Engineer: The target is a heterokaryon incompatibility domain-containing protein from Pezizomycotina, possibly just one domain of it: MTTYTLSIVVYGEGDDPNNRSHWAIVFHGAGADRGNLLQVSLIDRDRLWYQFDRRDDIAILSQNSEGYFQVATLTASQRVQAISIISKEPPPRNGRDRCQDWTMNCLIALEAEDLVPPGTSEWINGLVGRSATGLAQAVGGRWIANSR

The starting binder is an antibody Fv: VH: QVQLLESGGKLVKPGGSLRLSCAASGFTFSKYNMIWIRQAPGKGLEWISYIIGSDDATIYADSLMGRFTISRDNAKNSLYLQMNSLRTEDTAVYYCARDRLRVRKSEYDPGFHIHWGQGTLVTVSS VL: DIVMTQSPLSLPVTPGEPASISCRSSQSLENFFDENLLEWYLQKPGQSPQLLIYLASNRASGVPDRFSGSGSGTDFTLKISRVEAEDAGVYYCMQTLEAPYTFGGGTKVEIK

Folding the sequences together gives this model.
């Protein structure tokens, strides 16, 4: 049975509270270095308006990524359902929410459909706003650093 | 093939109003953000307004001071610019443009760059 | 707003010789996928801007291979390896990373 990992990719150290790390959701096979990446990208910095952004079959790590951490394991059918839910999550438009807040709303929606374990959204909510170094420490062995 | 055709540009007196139209074809209009860009005679290019395809949210250059309104009609594949309280400095060629896509499946994707119309001239003069 | 600074303002060139145009941005144009959201345009007299290069280095369809784009982050270059008479016009760079999309001031290329 083919399974997929849902991970969060972290971009930038984000040790300034006014310049947090960027987060993206990625679905990938175990041990794979490529995946399907879903995020929101900024379109207006002054208004904090974002638009949904998706890349299929892309390297998980780039020059700008600090690393990623594993959140959940899904079946192939659960992955399809999860991607559909994430793709419909409204992008931030309220002038306060950013990419990490959108990621949280995605995880809340997935947990409500039993696509991630109970408690996942509470766990990830405790990580919002942490630096990449702080994230790596908090998630421990789930962390995969961009050192390759 | 992508086509954007602007119309409605003409001579208008200062303080007047004018509505520009852009007829779009060759793509799924509602999926794309749309842009108005202008160029005053002998000057550079200036982005002036933007409308988002998914929710019709709008963004304007500060220089417009609330005088222009961008809108779209997805059923008619049309983009509009309502211009009010026109000034001589609004004299320009106005271009309709289609924004790039943010969903990309391949390294080469013809939707990943801006597409331009041919422009329509607005002249504001006594 | 991201400020785009182009140089030179004017570039007289002898046919058959190379030309180089610089564009600098006030902040990085790189997105999280190592892509640089920078486009180059040629505007011939009386025409709309014609796309030459997108993503900093990709030639648009139908653009001759004498045109090349390079650079990343905040520094970008358009090169014409062998200028032809039809290349005369004003060249612009434009960032499409975030609204408002902004343009360089233009470089007028003239054939001597």
């Amino acid at each position: 049975m083919t399974t997929y990992t849902l991970s969060i990719v972290v971009y930038g150290e984000g040790d300034d509270p006014n310049n947090r790390s960027h987060w993206a959701i990625v679905f990938h096979g175990a041990g794979a270095d490529r995946g399907n990446l879903l995020q929101v990208s900024l379109i207006d910095r002054d208004r904090l308006w974002y638009q949904f952004d998706r890349r299929d079959d892309i390297a998980i790590l780039s020059q700008n990524s600090e690393g990623y951490f594993q959140v959940a394991t899904l079946t192939a059918s659960q992955r399809v359902q999860a991607i559909s839910i994430i793709s419909k999550e409204p992008p931030p438009r309220n002038g306060r929410d950013r990419c990490q807040d959108w990621t949280m709303n995605c995880l809340i929606a997935l947990e409500a459909e039993d696509l991630v374990p109970p408690g996942t959204s509470e766990w990830i909510n405790g990580l919002v706003g942490r630096s990449a170094t702080g994230l790596a420490q908090a998630v421990g062995g789930r962390w995969i650093a961009n050192s390759r | 093939q992508v086509q954007l055709l602007e119309s409605g540009g003409k001579l208008v007196k200062p303080g007047g109003s004018l509505r520009l139209s852009c007829a779009a074809s060759g793509f799924t209009f509602s999926k794309y953000n749309m842009i108005w860009i202008r160029q005053a005679p002998g000057k550079g290019l200036e982005w002036i307004s933007y409308i988002i395809g998914s929710d019709d949210a709008t963004i304007y250059a500060d220089s417009l001071m609330g005088r222009f309104t961008i809108s779209r009609d997805n059923a008619k594949n049309s983009l509009y610019l309502q211009m009010n309280s026109l000034r001589t400095e609004d004299t320009a060629v106005y271009y309709c443009a289609r924004d790039r896509l943010r969903v990309r499946k391949s390294e080469y994707d013809p939707g990943f760059h801006i597409h331009w119309g041919q422009g329509t001239l607005v002249t504001v003069s006594s | 707003d991201i400020v785009m600074t182009q140089s030179p303002l004017s570039l007289p060139v002898t046919p058959g010789e190379p030309a180089s145009i610089s564009c600098r941005s006030s902040q990085s144009l790189e997105n999280f996928f190592d892509e640089n959201l920078l486009e180059w345009y040629l505007q011939k007299p009386g025409q709309s801007p014609q796309l030459l290069i997108y993503l900093a280095s990709n030639r648009a369809s139908g653009v001759p291979d004498r045109f090349s784009g390079s650079g990343s982050g905040t520094d970008f270059t358009l090169k014409i390896s062998r200028v032809e008479a039809e290349d005369a016009g004003v060249y612009y760079c434009m960032q499409t990373l975030e609204a408002p999309y902004t343009f360089g001031g233009g470089t007028k290329v003239e054939i001597k």

How does it sit on the target?

Analyst: The structures, and every verdict on binding, are computed rather than measured. Numbering is sequential along each chain.

Heavy CDR2 covers target I43 and W49, with heavy D55 forming a salt bridge to target R93. Heavy CDR3 runs along the target strand from Q51 to R55. In light CDR1, F32 rests against target Y11 and H22, F33 lies over target L37, Q39, R55 and I58, and E35 pairs with target R55. Light CDR3 meets target R45 and the I43 backbone.

Engineer: What does light N31F do?

Analyst: It is predicted to diminish binding, so the starting design stays. Light N31 makes a backbone hydrogen bond with target N64, whereas phenylalanine leans on target S41. Neighbouring light F32 also loses its backbone hydrogen bond with target S62, suggesting that the bulky ring shifts the loop.

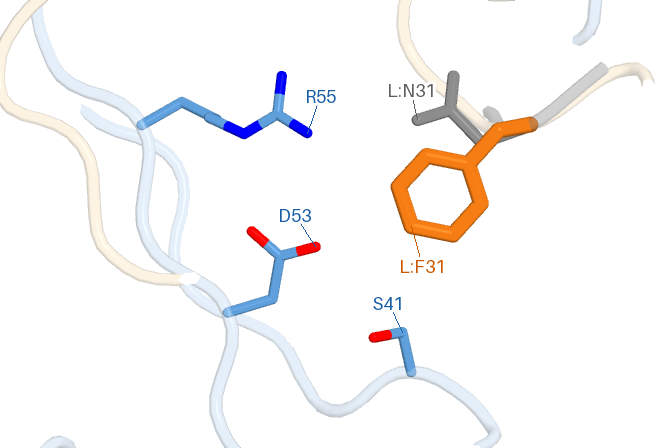
Light N31F near target S41, D53 and R55, with the old side chain gray, the new one orange and target residues blue. Dashes in these pictures mark polar contacts in a single prediction; the discussion ignores those that don't recur across predictions.

Engineer: What about heavy R102P with light F33I?

Analyst: This design ranks higher and becomes the best design so far. Proline gives up the arginine's contacts with target Q51 and D53 and finds no steady replacement here. Light I33 keeps target R55 and I58 while trading L37 and Q39 for Y11. A compact hydrophobe may fit that patch better, but neither mutation can be credited alone.

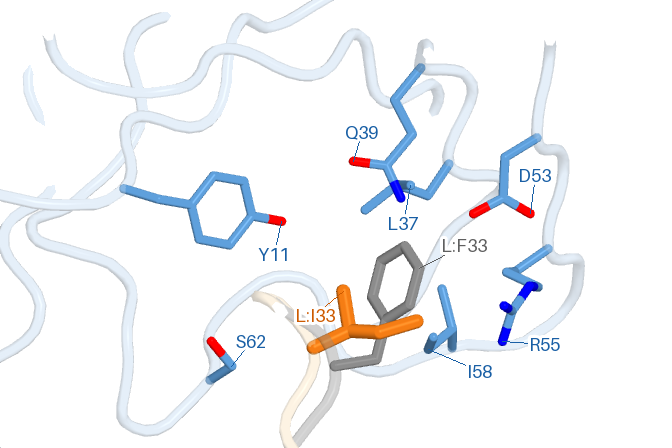
Light F33I among target Y11, L37, Q39, R55 and I58.

Engineer: And adding light N31H, F32I and D34S?

Analyst: The design underperforms badly in silico and is dropped. The original residues hold target Y11, H22 and the loop from S62 to N64. The variant cannot be placed reliably, so there are no new contacts to explain the fall.

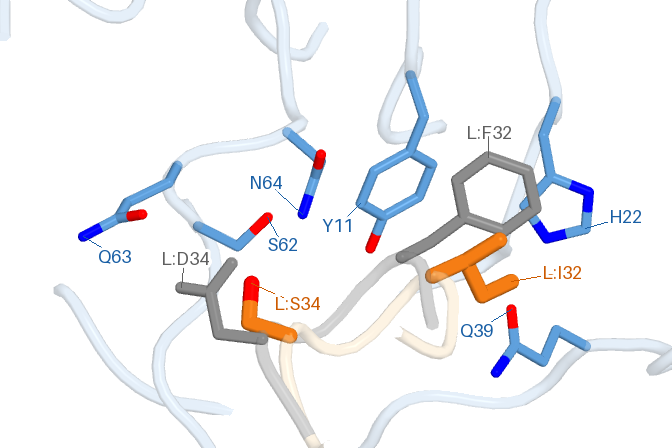
Light F32I and D34S laid onto the earlier pose, near target Y11, H22 and S62 to N64.

Engineer: How does heavy A57R fare with light L97F and E98D?

Analyst: The combination is predicted to be beneficial, and all three mutations carry forward. Heavy R57 keeps alanine's contact with target W49 and reaches target R93, hydrogen-bonding to its backbone. Light L97 only grazes target L42, but F97 lies against target R45 and makes a backbone hydrogen bond with it. Light D98 retains the salt bridge to R45 and bonds to its backbone, though it approaches the like-charged target D44. Heavy Y50, S54 and I59 also gain contacts, so the benefit may be shared.

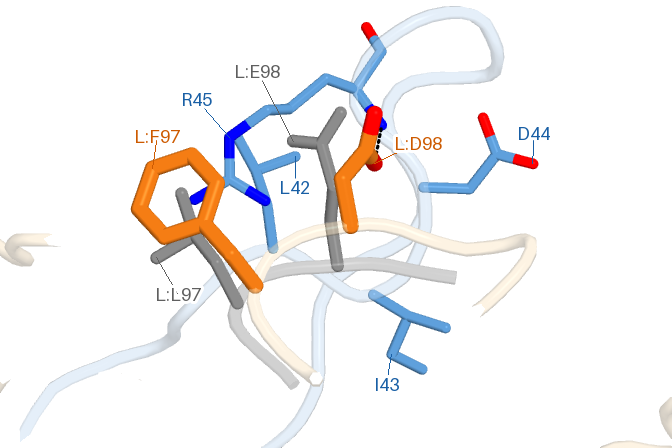
Light E98D and L97F beside target L42, I43, D44 and R45.

Engineer: What happens with heavy Y50K and I52L?

Analyst: They are expected to reduce affinity sharply and are not kept. In heavy CDR2, Y50 and I52 both cover target I43, and I52 also meets target W49. No dependable pose emerges for the variant. A charge or altered branching could disturb this hydrophobic patch, but that is inference.

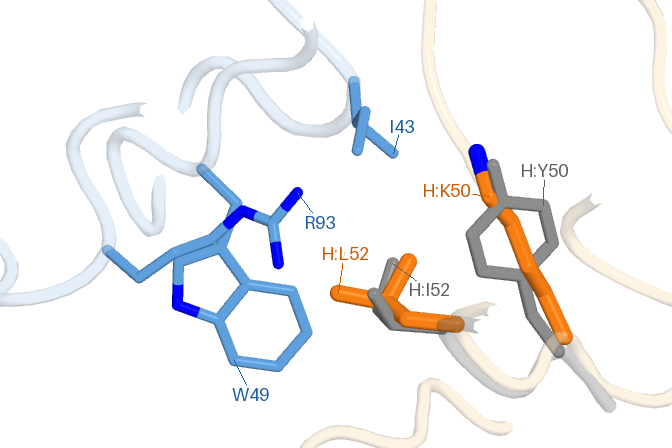
Heavy I52L and Y50K laid onto the earlier pose, near target I43, W49 and R93.

Engineer: What about light F32L and D34S?

Analyst: That design ranks far below the best design so far. Leucine preserves the contacts with target Y11, H22 and S62 and adds a backbone hydrogen bond with N64. Serine, however, only skims target S62 to N64, where aspartate hydrogen-bonds to the Q63 backbone and to N64. Losing light D34 looks the likelier cause, although it is not isolated.

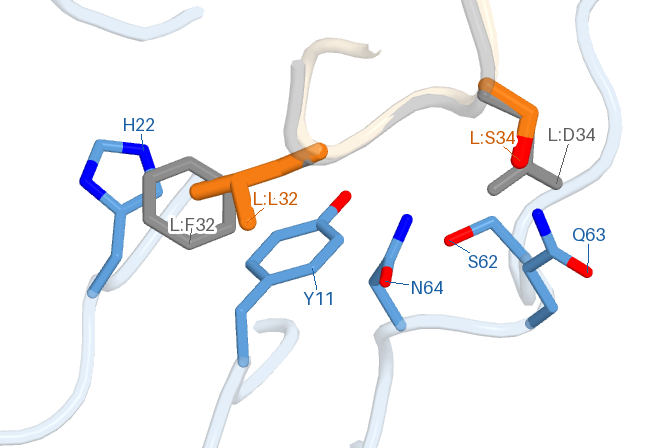
Light F32L and D34S with target Y11, H22 and S62 to N64.

Engineer: And light N31R, D34G and D98H?

Analyst: These are predicted to be strongly deleterious and are discarded. They remove the aspartates that engage target Q63, N64 and R45, and add positive charge facing an arginine-rich surface. Either could matter, but the modelled placement is too uncertain to tell.

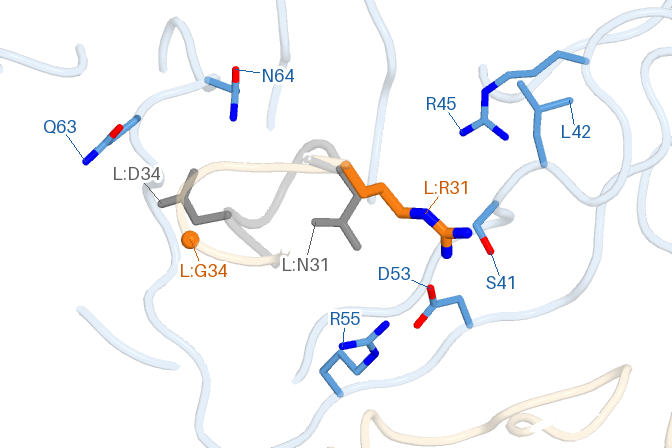
Light D34G and N31R laid onto the earlier pose, near target S41, R45, R55, Q63 and N64.

Engineer: How do heavy I52Y, R57A and L101Y do?

Analyst: They rank much lower, leaving the best design so far unchanged. Heavy I52 and R57 together cover target I43, W49 and R93, while heavy L101 just brushes target Q51. Tyrosine might crowd position 52, and alanine lacks arginine's reach, but no trustworthy pose is available to support either idea.

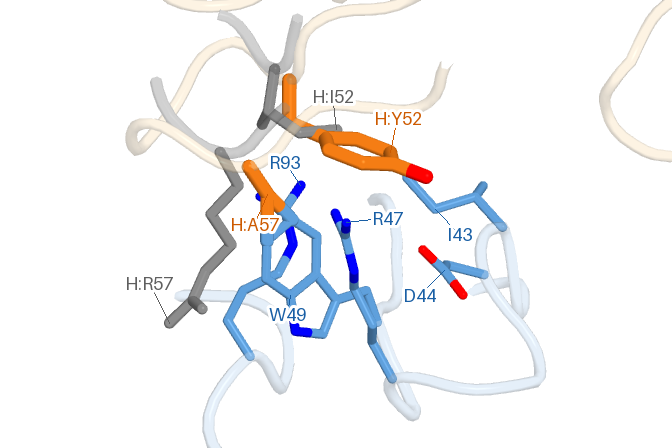
Heavy I52Y and R57A near target I43, W49 and R93.

Engineer: What comes of heavy Y50F and R104V with light F97H?

Analyst: The set is predicted to be neutral and is not adopted. Heavy F50 still covers target I43, suggesting that the hydroxyl is dispensable. Heavy V104 loses the salt bridge that arginine makes to target D56 in the best design so far, and light H97 and D98 make less contact with target R45. Heavy L101 settles against target Q51, but the contacts do not fully explain why the losses are tolerated.

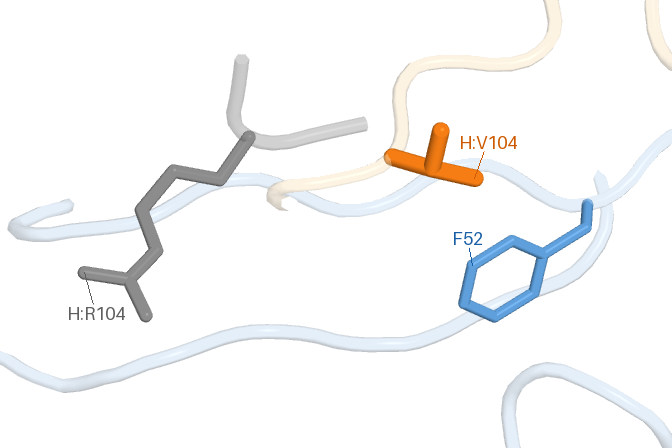
Heavy R104V near target F52, with the old binder laid onto the new pose.

Engineer: What about heavy I59E alone?

Analyst: It underperforms in silico, so isoleucine stays. Heavy I59 lies against target D44, R47 and W49. Glutamate keeps only R47, forming a salt bridge, while heavy Y50 picks up the other two. The new charge pair apparently does not repay the loss of isoleucine's nonpolar contact.

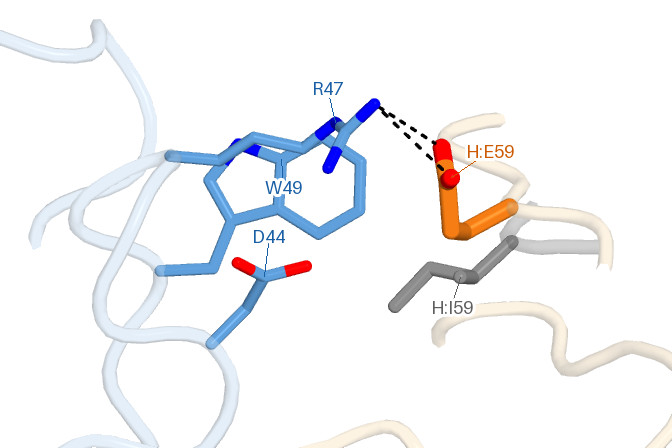
Heavy I59E with target D44, R47 and W49.

Engineer: And heavy R57L and V103Y with light I33H?

Analyst: Predicted binding falls steeply, and none is retained. Heavy L57 still touches target W49 and R93 but cannot hydrogen-bond through its side chain. Heavy Y103 meets target R54 instead of F52. Light H33 gains target L37 and a hydrogen bond to Q39 but leaves I58. A polar ring may suit that partly hydrophobic patch poorly, though the three effects cannot be separated.

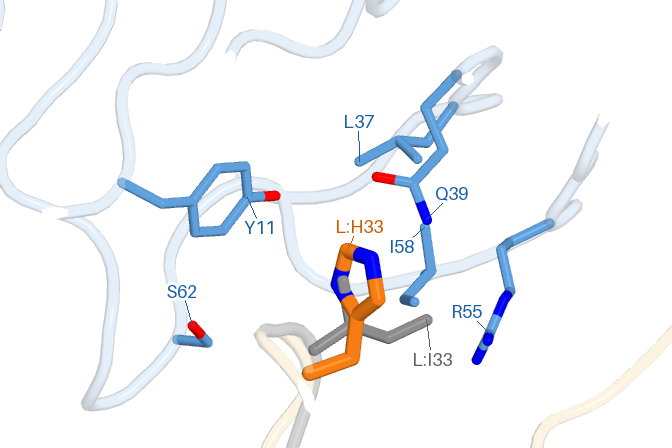
Light I33H among target Y11, L37, Q39, R55 and I58.

Engineer: How about heavy D55S with light F97W?

Analyst: This pair is expected to reduce affinity and is set aside. Tryptophan engages target R45 much as phenylalanine does. Serine loses the salt bridge to target R93, and the hydrogen bond from heavy S54 to R93 goes too, making the missing acid the more plausible cause.

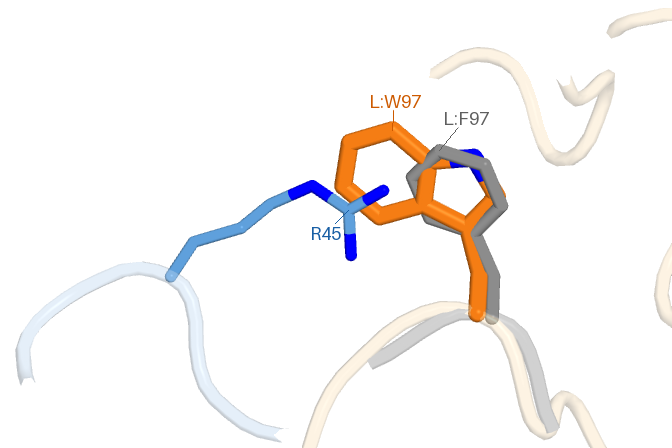
Light F97W beside target R45.

Engineer: What does heavy P102G do with light I33M and F97V?

Analyst: The design ranks far lower and is dropped. In the best design so far, heavy P102 now lies against target D53 and R55, with backbone hydrogen bonds to R54 and R55. Flexible glycine hardly engages that strand. Light M33 exchanges target Y11, R55 and I58 for L37, and the smaller light V97 scarcely reaches target R45. Loosening three loops at once probably accounts for the drop.

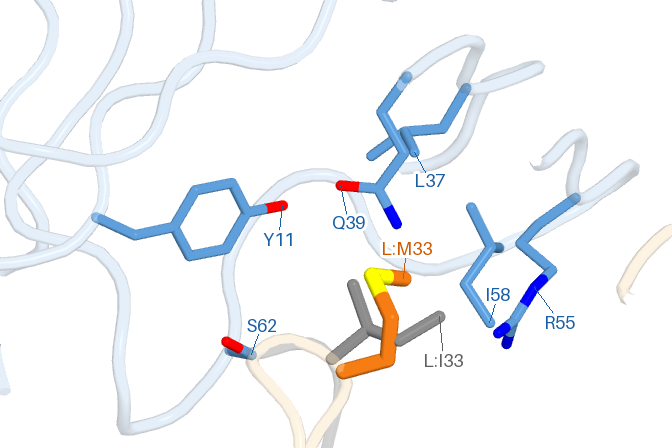
Light I33M among target Y11, L37, R55 and I58.

Engineer: And heavy P102R, restoring the starting residue?

Analyst: It is predicted to boost binding and is kept. Arginine preserves the backbone hydrogen bonds with target R54 and R55 and stretches across Q51 and D53, while heavy V103 gains target R54. Better coverage of this strand seems to outweigh the lost hydrogen bonds from heavy S54 and R57 to target R93. This also suggests that light F33I drove the earlier paired gain, although the background differs.

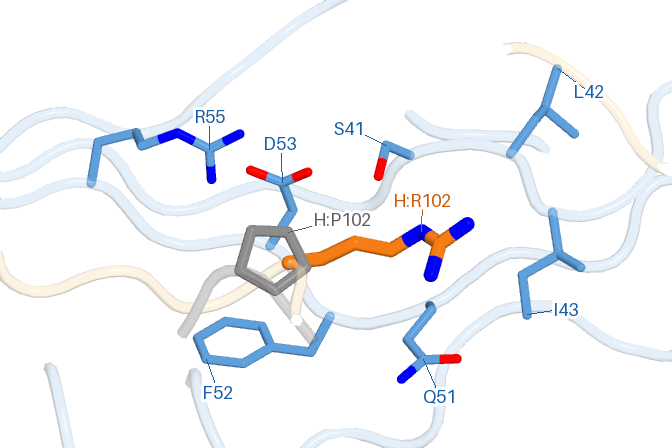
Heavy P102R near target Q51, F52, D53 and R55.

Engineer: Which design is best overall?

Analyst: The one with that arginine restored: VH: QVQLLESGGKLVKPGGSLRLSCAASGFTFSKYNMIWIRQAPGKGLEWISYIIGSDDRTIYADSLMGRFTISRDNAKNSLYLQMNSLRTEDTAVYYCARDRLRVRKSEYDPGFHIHWGQGTLVTVSS VL: DIVMTQSPLSLPVTPGEPASISCRSSQSLENFIDENLLEWYLQKPGQSPQLLIYLASNRASGVPDRFSGSGSGTDFTLKISRVEAEDAGVYYCMQTFDAPYTFGGGTKVEIK

It differs from the start by heavy A57R and light F33I, L97F and E98D. It ranks far higher than the start, and its interface is modelled with confidence.

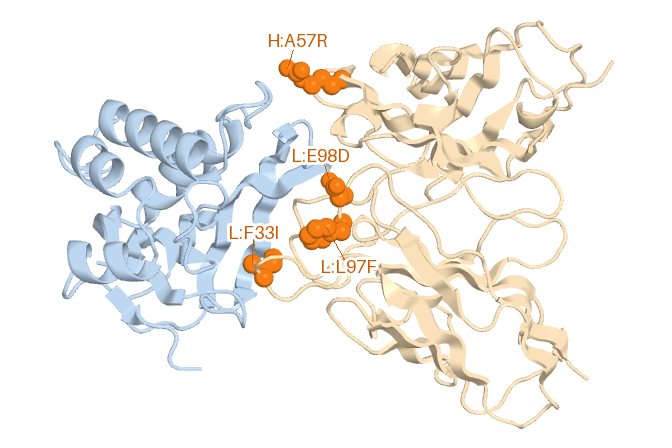
The whole final complex, with the target pale blue, the binder pale orange and side chains that differ from the start as orange spheres.

Engineer: What does this target want from a binder?

Analyst: The predictions favor hydrophobic cover over target I43 and W49, from an aromatic at heavy 50 and isoleucines at heavy 52 and 59, with acidic heavy D55 and long heavy R57 reaching target R93. Along the target strand from Q51 to R55, they favor backbone pairing and arginine over proline at heavy 102.

On the light chain, they favor nonpolar F32 and I33 around target Y11, hydrogen-bonding N31 and D34 at the target loop from S62 to N64, and aromatic F97 with acidic D98 beside target R45.

The clearest things to avoid, each shown by a single mutation, are phenylalanine at light 31, glutamate at heavy 59 and proline at heavy 102. Replacing light D34, heavy I52 or heavy D55 also looks unfavorable, though that evidence comes only from combined mutations.